# Redesigning an antibody Fv against a bacterial iron chaperone

## The target and its helical site

The target was an iron chaperone from Bacilli; the sequence shown may be one domain of it. Iron chaperones hand iron to the proteins that need it.

Target sequence: MDNKLEFTTIEEYITQAPAETKAVLQKIRETIQAAVPEATEKISYQMPTFYFEGNLVHFAVAKNHYGFYPAPSGITAVEAKLGKYKYSKGAVQFPINEEVPYDLIREMTLFRLAENKQKAAEKLAKKKKK

The site was mostly helical. Leu110, Phe111, Leu113 and Ala114 gave it a nonpolar strip, bordered by charged and polar residues: Asp103, Arg106, Glu107, Glu115, Lys117 and Gln118. Ala77, Ala80 and Lys81 lay on another helical stretch, and Glu99 sat in a loop.

Nothing here was measured: the structures and the binding outcomes alike were computed.

## The starting interface

The binder was an antibody Fv, numbered sequentially along each chain rather than by an antibody scheme.

Starting design, heavy then light: VH: DVQLQESGPSLVKPSQTLSLTCSVTGDSISFSTVSWIRKFPGNRLEYMGYVSYNGNTFYNPSLKSRISITRDTSKNQYYLDLNSVTTEDTATYYCANASLDYWGQGTLVTVSA VL: DIVLTQSPATLSVTPGNSVSLSCRASQSISLVLHWYQQKSHESPRLLIKYAFLRHSGIPSRFSGSGSGTDFTLSINSVETEDFGMYFCQQGVGKSVTFGGGTKLEIK

Structure prediction before any mutation:
């Protein structure tokens, strides 16, 4: 049976998560906050999301893992360091029974920040030429 | 924040093994990638390799037959072993975190008869 | 291996003037280029991550630009504490490589 959880904030998402996962979810959130203090929090795709000049990263918890979603380019930027983690084009899974690599989350988040800032600067430069 | 400190001998004889320890403190250190970097006389930096948060290693191909980087998860310590050293291995050795934004103070190792 | 070529090897400048330091990669590295300063007898100090993200505590006179293969570190109004070595570093693929460095010295 699907339980539809109602949440509009990252805090509400974490409050409704399984008890044993709440501390890790909060530390993932805090890691991203510390990396990009100017980012704002929101919910997108039914997931905790950080935003700065576009979506930066998303994260979530599933039955057996935490999911981190730094877009395909974020995965490519750290691919050599992903080791045995399961990952796909725009997502990586961190097993619940293992310590989460917060330093890797920080690096993927910083790359996404740089990418969003570059795109925003390019867009502004195009407007000034018109 | 992460703090790193190198320790080990400052003098090693040719053909011996250079063995250094990196002690790491701070948040999330048990899952940090730790890298070893050395700086030769003349200011050239060489990335030596890493051990990652899930135990994977990478070694610079120029060192691959001589280098071992290991970790002790219970002590938050990371070890560099460089076998069969020559005077060309004289350098300042650094350890650093995964993002290379925290570096140890460095330790000068001289290889001399 | 990806080779990073820094130029010039030495740059002499009078304090108050501005300079630009070049780093060229042998193949595209996207935005994955970082800049370090190293003064005598000190550890490298991170200045810029991912081409243009200034690290915490770094003065705004330092800025980075570029992507792909061509990258620049700019220092506006050089101050006396800025003299020393500057290295670029990339982290794409299995290994990290460093450029050969640029020595910034007083004219």
């Amino acid at each position: 049976m699907d339980n539809k959880l109602e949440f509009t904030t990252i805090e509400e998402y974490i409050t409704q998560a399984p008890a044993e996962t709440k501390a890790v979810l909060q530390k993932i959130r805090e890691t991203i906050q510390a990396a990009v203090p100017e980012a704002t929090e929101k919910i997108s795709y039914q997931m905790p999301t950080f935003y700065f000049e576009g979506n930066l990263v998303h994260f979530a918890v599933a039955k057996n893992h935490y999911g981190f979603y730094p877009a395909p380019s974020g995965i490519t930027a750290v691919e050599a360091k992903l080791g045995k983690y399961k990952y796909s084009k725009g997502a990586v899974q961190f097993p619940i029974n293992e310590e989460v690599p917060y330093d890797l989350i920080r690096e993927m988040t910083l790359f996404r920040l740089a990418e969003n800032k570059q795109k925003a600067a390019e867009k502004l430069a195009k407007k000034k030429k018109k | 924040d992460v703090q790193l400190q190198e320790s080990g001998p400052s003098l090693v004889k040719p053909s011996q093994t250079l063995s250094l320890t990196c002690s790491v403190t701070g948040d999330s250190i048990s899952f940090s990638t730790v890298s070893w970097i050395r700086k030769f006389p003349g200011n050239r930096l060489e990335y030596m390799g890493y051990v990652s948060y899930n135990g994977n290693t990478f070694y610079n191909p120029s060192l691959k037959s001589r280098i071992s980087i290991t970790r002790d998860t219970s002590k938050n310590q990371y070890y560099l072993d460089l076998n069969s050293v020559t005077t060309e291995d004289t350098a300042t050795y650094y350890c650093a975190n995964a993002s290379l934004d925290y570096w140890g103070q460095g330790t000068l190792v001289t290889v001399s008869a | 291996d990806i080779v990073l070529t820094q130029s010039p090897a030495t740059l002499s400048v009078t304090p108050g003037n501005s300079v630009s330091l070049s780093c060229r990669a042998s193949q595209s590295i996207s935005l994955v280029l970082h800049w370090y300063q190293q003064k005598s007898h000190e550890s490298p100090r991170l200045l810029i991550k991912y081409a243009f993200l200034r690290h915490s505590g770094i003065p705004s006179r330092f800025s980075g630009s570029g992507s792909g293969t061509d990258f620049t570190l700019s220092i506006n109004s050089v101050e006396t504490e800025d003299f020393g070595m500057y290295f670029c570093q990339q982290g794409v693929g299995k290994s990290v490589t460093f450029g050969g460095g640029t020595k910034l010295e007083i004219k």

In the starting model, light Leu31, Val32, Tyr50, Phe52 and Leu53 covered the target's nonpolar strip, while light Lys49 formed a salt bridge with target Glu107. On the heavy chain, Asp101 formed a salt bridge with target Arg106, Ser99 lay against Glu107, and Tyr53 met Tyr85 and Pro101.

Every variant below was built from the best design so far, and its substitutions were kept only if it ranked better.

## CDR-H1, CDR-H2 and the light-chain strip

The first variant, heavy F31I / light L53Q, ranked worse than the starting design. Heavy Phe31, in CDR-H1, had only grazed target Glu99, Val100 and Asp103, and Ile31 held no lasting contact. Light Leu53, in CDR-L2, had rested on target Leu110, Leu113 and Ala114. Gln53 kept the last two and hydrogen-bonded to the backbone of Ala114, but lost Leu110. A polar side chain probably suited this nonpolar patch less well.

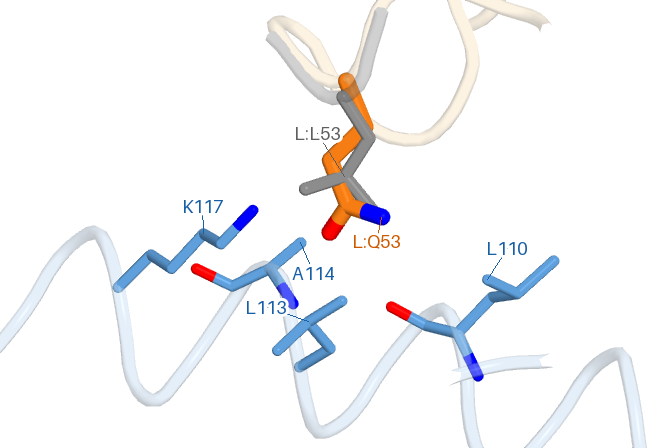
Light L53Q near target Leu110, Leu113, Ala114 and Lys117, with the old side chain in gray, the new one in orange and the target in blue. These views use one predicted model apiece and draw its polar contacts as dashes; the discussion ignores those that don't recur across predictions.

Next came heavy D27F / heavy Y53D / light L53R, which was much less likely to bind, by the model. Heavy Asp27 had touched nothing on the target, whereas heavy Tyr53, in CDR-H2, had met Tyr85 and Pro101. The model gave no trustworthy placement for this variant, so its new contacts are unknown. Charged Arg53 on the nonpolar strip may have contributed, but three substitutions changed together.

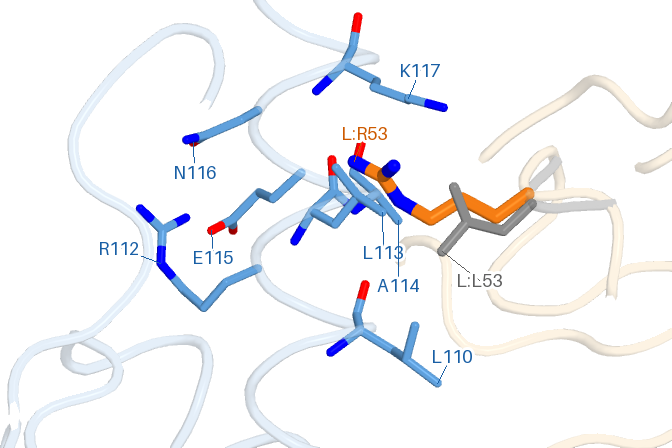
Light L53R, laid onto the earlier design's pose, near target Leu110, Leu113, Ala114 and Lys117.

The variant heavy S30W / heavy N54L / light L31E also had far weaker predicted binding. Heavy Ser30 and Asn54 had made only glancing contact, with target Glu99 and with Lys84 and Tyr85. Light Leu31, in CDR-L1, had sat against target Ala114, Glu115 and Gln118. Again no reliable pose emerged. One plausible cause was the new Glu31 facing the like charge of target Glu115.

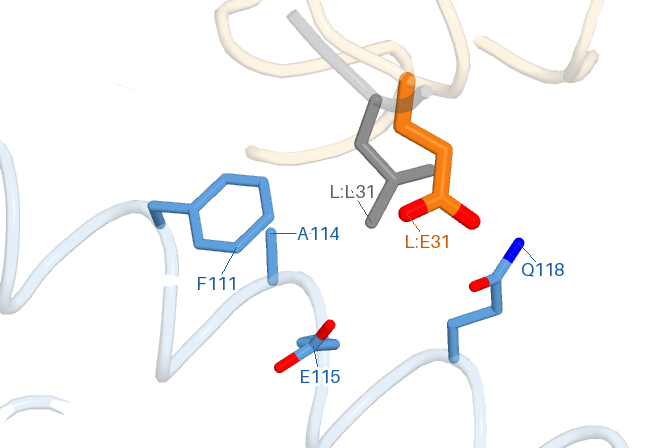
Light L31E, laid onto the earlier design's pose, near target Phe111, Ala114, Glu115 and Gln118.

## CDR-H1 and the contact with Arg106

Heavy S28Y / heavy F31Y, both in CDR-H1, left predicted binding about where it was. Residue 28 had no lasting contact with the target before or after, and Tyr31 gave up the light touches of Phe31. With so little interface altered, a small effect was unsurprising.

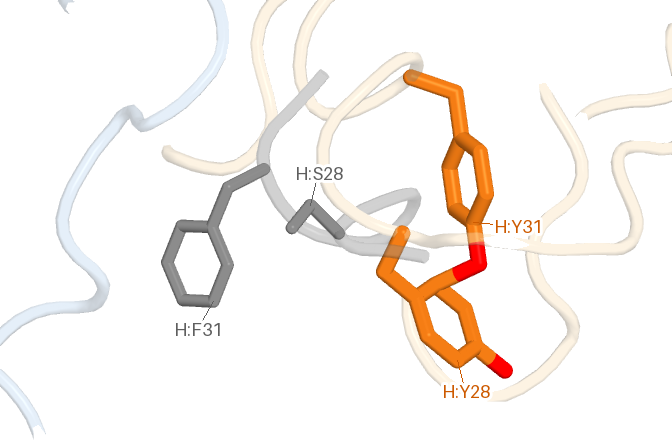
Heavy F31Y and S28Y, with the old binder laid onto the new pose and no target residue close enough to be drawn.

The variant heavy S30E / heavy F31L / heavy D101V ranked about level with the best design so far. Val101, in CDR-H3, lost Asp101's salt bridge with target Arg106, and Leu31 made no lasting contact. Glu30, however, formed a salt bridge with the same arginine. One acid may have stood in for the other.

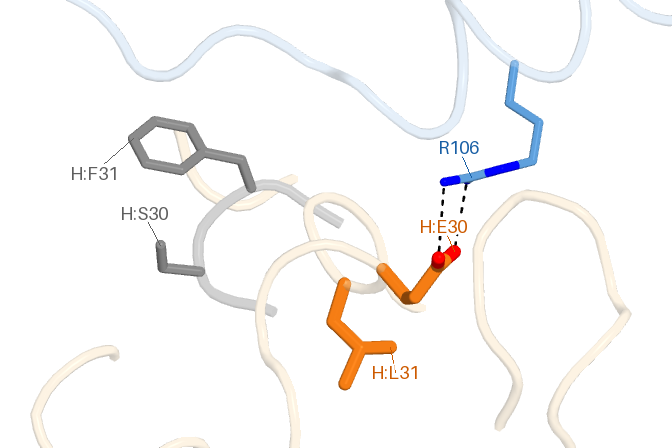
Heavy S30E and F31L near target Arg106, with the old binder laid onto the new pose.

Heavy D101N / light L53F ranked far worse. Uncharged Asn101 made no lasting contact with the target, so the salt bridge with Arg106 was gone, this time without a replacement. Light Phe53 kept target Leu113 and Ala114 and reached Lys117, but lost Leu110. Elsewhere, light Lys94 gained contact with Glu79 and light Phe52 lost Gln118. The missing charge pair could have mattered, though the bulkier Phe53 was changed alongside it.

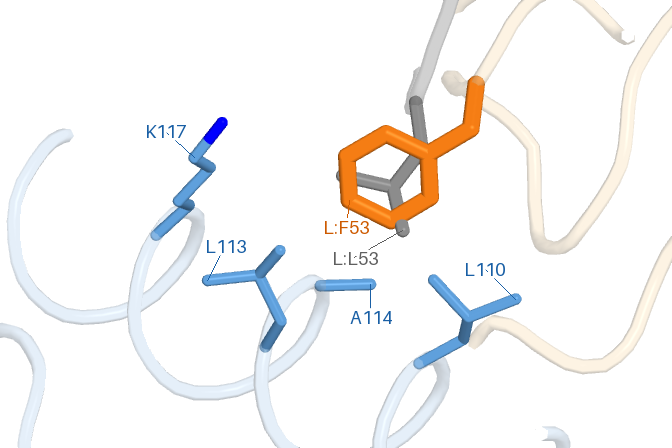
Light L53F near target Leu110, Leu113, Ala114 and Lys117.

## CDR-H2 and the light-chain loops

With heavy Y53W / light Y50L, the design became much less likely to bind, by the model. Light Tyr50, in CDR-L2, had hydrogen-bonded to target Glu107 while lying against Leu110 and Phe111; heavy Tyr53 had touched Tyr85 and Pro101. The new pose could not be trusted. Leu50 could still offer a nonpolar surface but no side-chain hydrogen bond, a likely part of the loss.

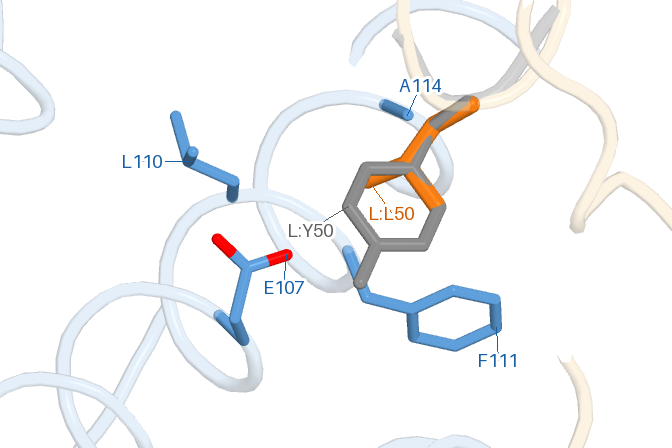
Light Y50L, laid onto the earlier design's pose, near target Glu107, Leu110, Phe111 and Ala114.

Heavy S28E / light G93S brought no real change in rank. Glu28 stayed clear of the target. In CDR-L3, Gly93 had brushed Ala80; Ser93 formed a backbone-to-backbone hydrogen bond with it, and heavy Ser99 gained a hydrogen bond to target Glu107. The contacts do not show why these additions brought no predicted benefit.

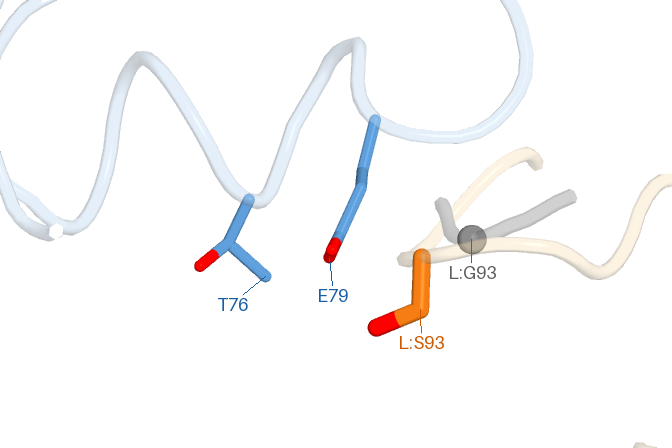
Light G93S near target Thr76 and Glu79, with the old binder laid onto the new pose.

Light L53E / light G93L had far weaker predicted binding. Leu53 had been in contact with target Leu110, Leu113 and Ala114, and Gly93 had only grazed Ala80. The model found no dependable arrangement for the pair. An acidic side chain on the nonpolar strip was again a plausible problem, but bulkier Leu93 could have contributed too.

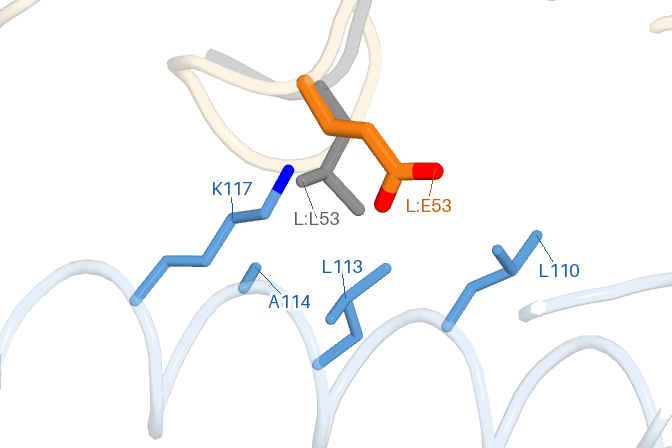
Light L53E, laid onto the earlier design's pose, near target Leu110, Leu113, Ala114 and Lys117.

## CDR-H1, CDR-L3 and the nonpolar helix face

Heavy F31S / light S95P ranked better and became the best design so far, so both substitutions were carried forward. Ser31 dropped Phe31's faint contacts with target Glu99, Val100 and Asp103. Residue 95, in CDR-L3, had no lasting contact either way, and heavy Tyr50 even lost its hydrogen bond to the backbone of Ala80. The contacts do not explain the gain or divide it between the two substitutions.

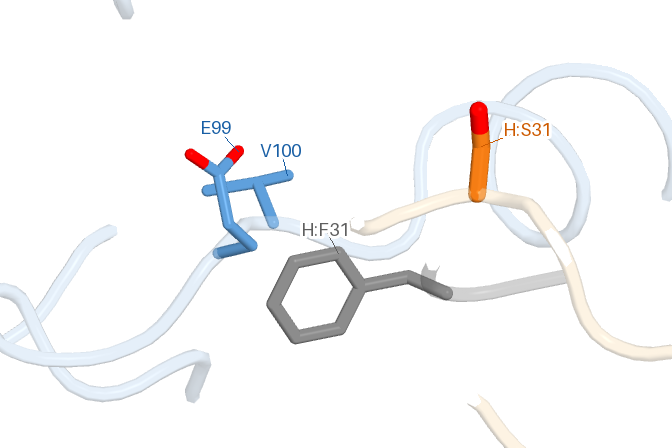
Heavy F31S near target Glu99 and Val100.

On that new background, heavy N97S / heavy D101Q / light F52Y ranked far worse. Residue 97 lacked lasting contact before and after. Gln101 lost the salt bridge with target Arg106, and light Tyr52 kept only a faint touch on Gln118 where Phe52 had also covered Ala114 and Lys117. Light Lys49 lost its salt bridge with Glu107 as well. Losing charge pairing probably hurt, but no single substitution can be blamed.

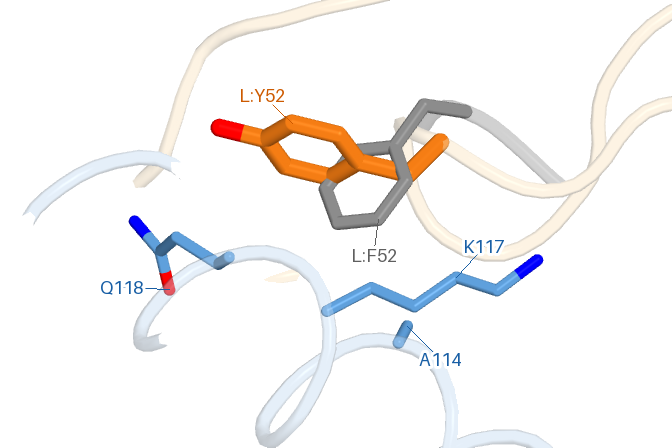
Light F52Y near target Ala114, Lys117 and Gln118.

The variant light L31I / light Y50M was also much less likely to bind, by the model. Leu31 had covered target Phe111, Ala114, Glu115 and Gln118; Tyr50 had hydrogen-bonded to both the side chain and backbone of Glu107 and rested on Leu110 and Phe111. No reliable pose was returned. Met50, like Leu50 earlier, lacked the polar group needed for those hydrogen bonds, which may account for part of the drop.

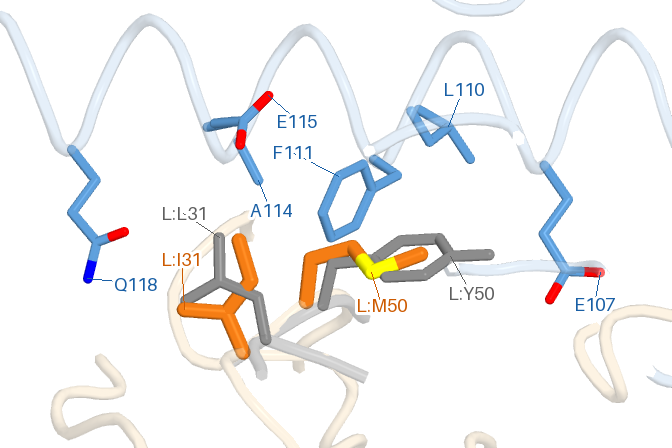
Light Y50M and L31I near target Glu107, Leu110, Phe111, Ala114, Glu115 and Gln118.

## CDR-H3 and the light-chain surface

Predicted binding was far weaker for heavy Y53R / heavy A98I / light K94S. Arg53 still touched target Glu99, as Tyr53 had in this background. Ile98 gained contacts with Lys81 and Asp103 and a backbone hydrogen bond to Lys81, and heavy Thr33 gained one to Asp103. Against that, Ser94 lost Lys94's hydrogen bond to the backbone of Ala80, and light Leu53 lost Leu110. Those losses may have outweighed the gains.

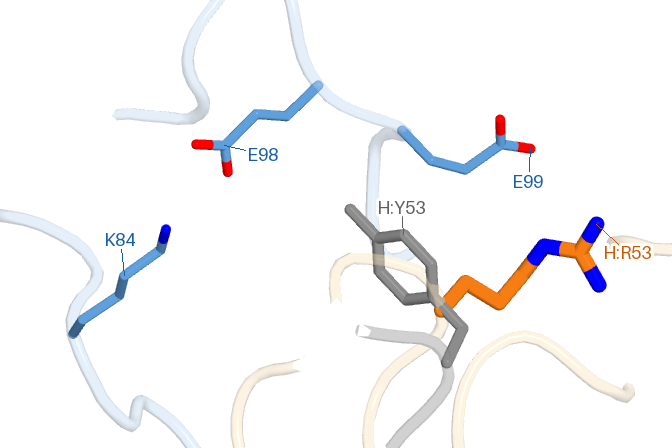
Heavy Y53R near target Lys84, Glu98 and Glu99.

Heavy S99D / light L31F / light F52I also fell far down the ranking. Asp99 placed a negative charge close to target Glu107, where Ser99 had made simple contact. Phe31 lost Ala114, while Ile52 kept all three of Phe52's partners: Ala114, Lys117 and Gln118. Light Ser67 lost a hydrogen bond to Gln118. Repulsion at Glu107 was a reasonable suspect, not an isolated cause.

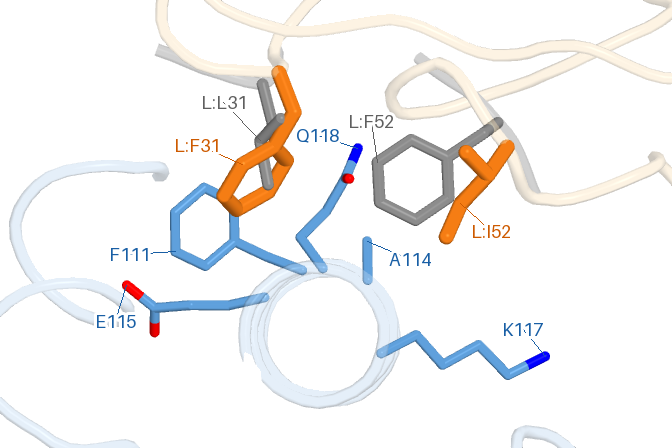
Light L31F and F52I near target Phe111, Ala114, Glu115, Lys117 and Gln118.

A far worse rank also went to heavy A98T / light S30H / light L31H. Yet Thr98 gained hydrogen bonds to target Lys81 and Asp103, and His31 kept Phe111, Ala114 and Glu115 while hydrogen-bonding to Gln118. His30 lost only a faint touch on Phe111. Light Tyr50 and Leu53 also gained contacts, with Ala114 and Lys117. The contacts do not explain this result.

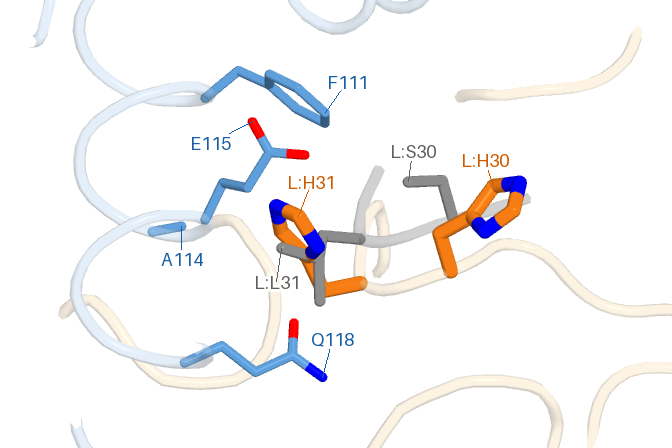
Light L31H and S30H near target Phe111, Ala114, Glu115 and Gln118.

Heavy S99G / light Y50H / light F52D was much less likely to bind, by the model. The replaced side chains had met target Glu107 (Ser99 and Tyr50), Leu110 and Phe111 (Tyr50), and Ala114, Lys117 and Gln118 (Phe52). The variant's pose was too uncertain to read. Swapping nonpolar Phe52 for charged Asp was one likely handicap among three changes.

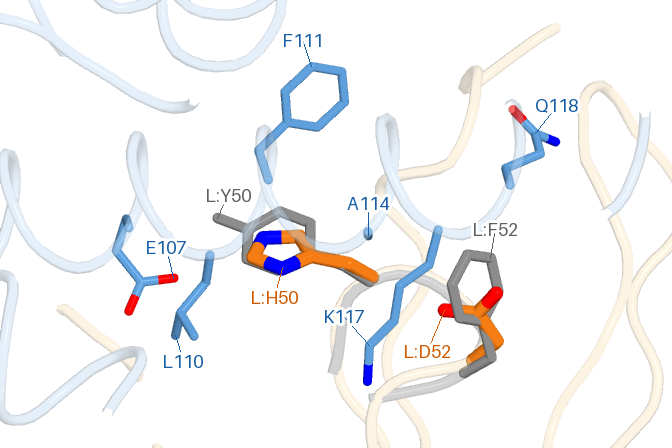
Light Y50H and F52D, laid onto the earlier design's pose, near target Glu107, Leu110, Phe111, Ala114 and Lys117.

Heavy S32R / heavy N54H / light F52I ranked better, and all three substitutions were kept. Arg32 made no lasting contact; His54 exchanged a faint touch on target Lys84 for one on Glu99. Ile52 held Ala114 and Lys117 but released Gln118, and light Ser67 lost its hydrogen bond there. Meanwhile light Lys49 gained contact with Leu110, and light Tyr50 with Glu107. Closer contact by these neighbors may have helped, but the three substitutions were not separated.

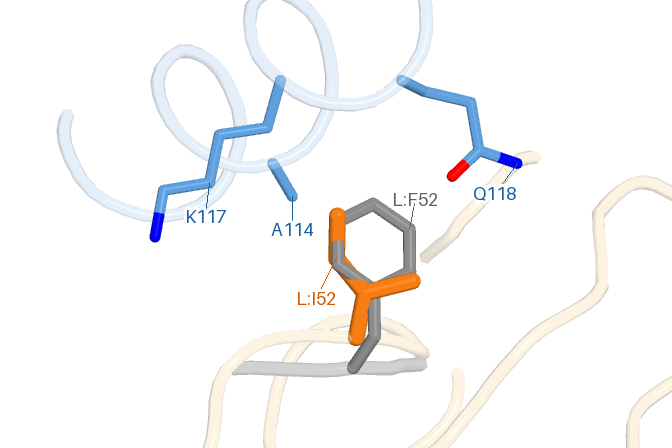
Light F52I near target Ala114, Lys117 and Gln118.

This last variant was the best design overall, carrying heavy F31S / S32R / N54H and light F52I / S95P. It ranked better than the starting design, with a confidently predicted interface.

Final design, heavy then light: VH: DVQLQESGPSLVKPSQTLSLTCSVTGDSISSRTVSWIRKFPGNRLEYMGYVSYHGNTFYNPSLKSRISITRDTSKNQYYLDLNSVTTEDTATYYCANASLDYWGQGTLVTVSA VL: DIVLTQSPATLSVTPGNSVSLSCRASQSISLVLHWYQQKSHESPRLLIKYAILRHSGIPSRFSGSGSGTDFTLSINSVETEDFGMYFCQQGVGKPVTFGGGTKLEIK

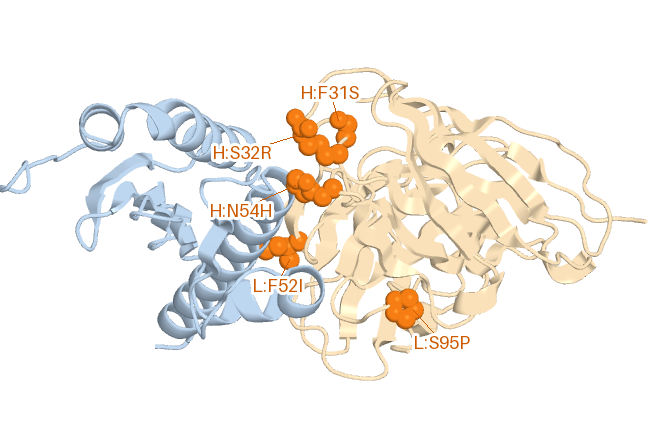
The whole final complex, with the target in pale blue, the binder in pale orange and the side chains that differ from the start as orange spheres.

## What this target wants from a binder

The predictions favored a light chain that covered the nonpolar helix face. Leucine was the best residue seen at light 31 and 53: every replacement, polar or nonpolar, came in a lower-ranked variant, though always with other changes. At light 52, the predictions favored a nonpolar side chain. Ile52 appeared in both a far worse variant and the best one, so its own effect stayed open.

Light Tyr50 appeared worth keeping for its mix of ring and hydrogen-bonding group; Leu, Met and His all accompanied large losses. Light Lys49 was favored for its salt bridge with target Glu107, and light Lys94, more tentatively, for its hydrogen bond to the backbone of Ala80.

On the heavy chain, the predictions favored an acid facing target Arg106, normally Asp101, with Glu30 a possible substitute. A small polar Ser99 suited the space by Glu107 better than Asp or Gly did, as far as combined changes could show. Heavy Tyr53 and Ala98 also looked safer left alone, since larger residues at 98 added contacts without better predicted binding.

Heavy 28 and 31 were more forgiving. The gains involving heavy 31, 32 and 54 and light 95 came without strong new contacts from those residues, so they are best treated as combinations still to be separated. Above all, the predictions advised against charges on the nonpolar strip, extra acids beside Glu107 or Glu115, and judging a design by its number of contacts alone.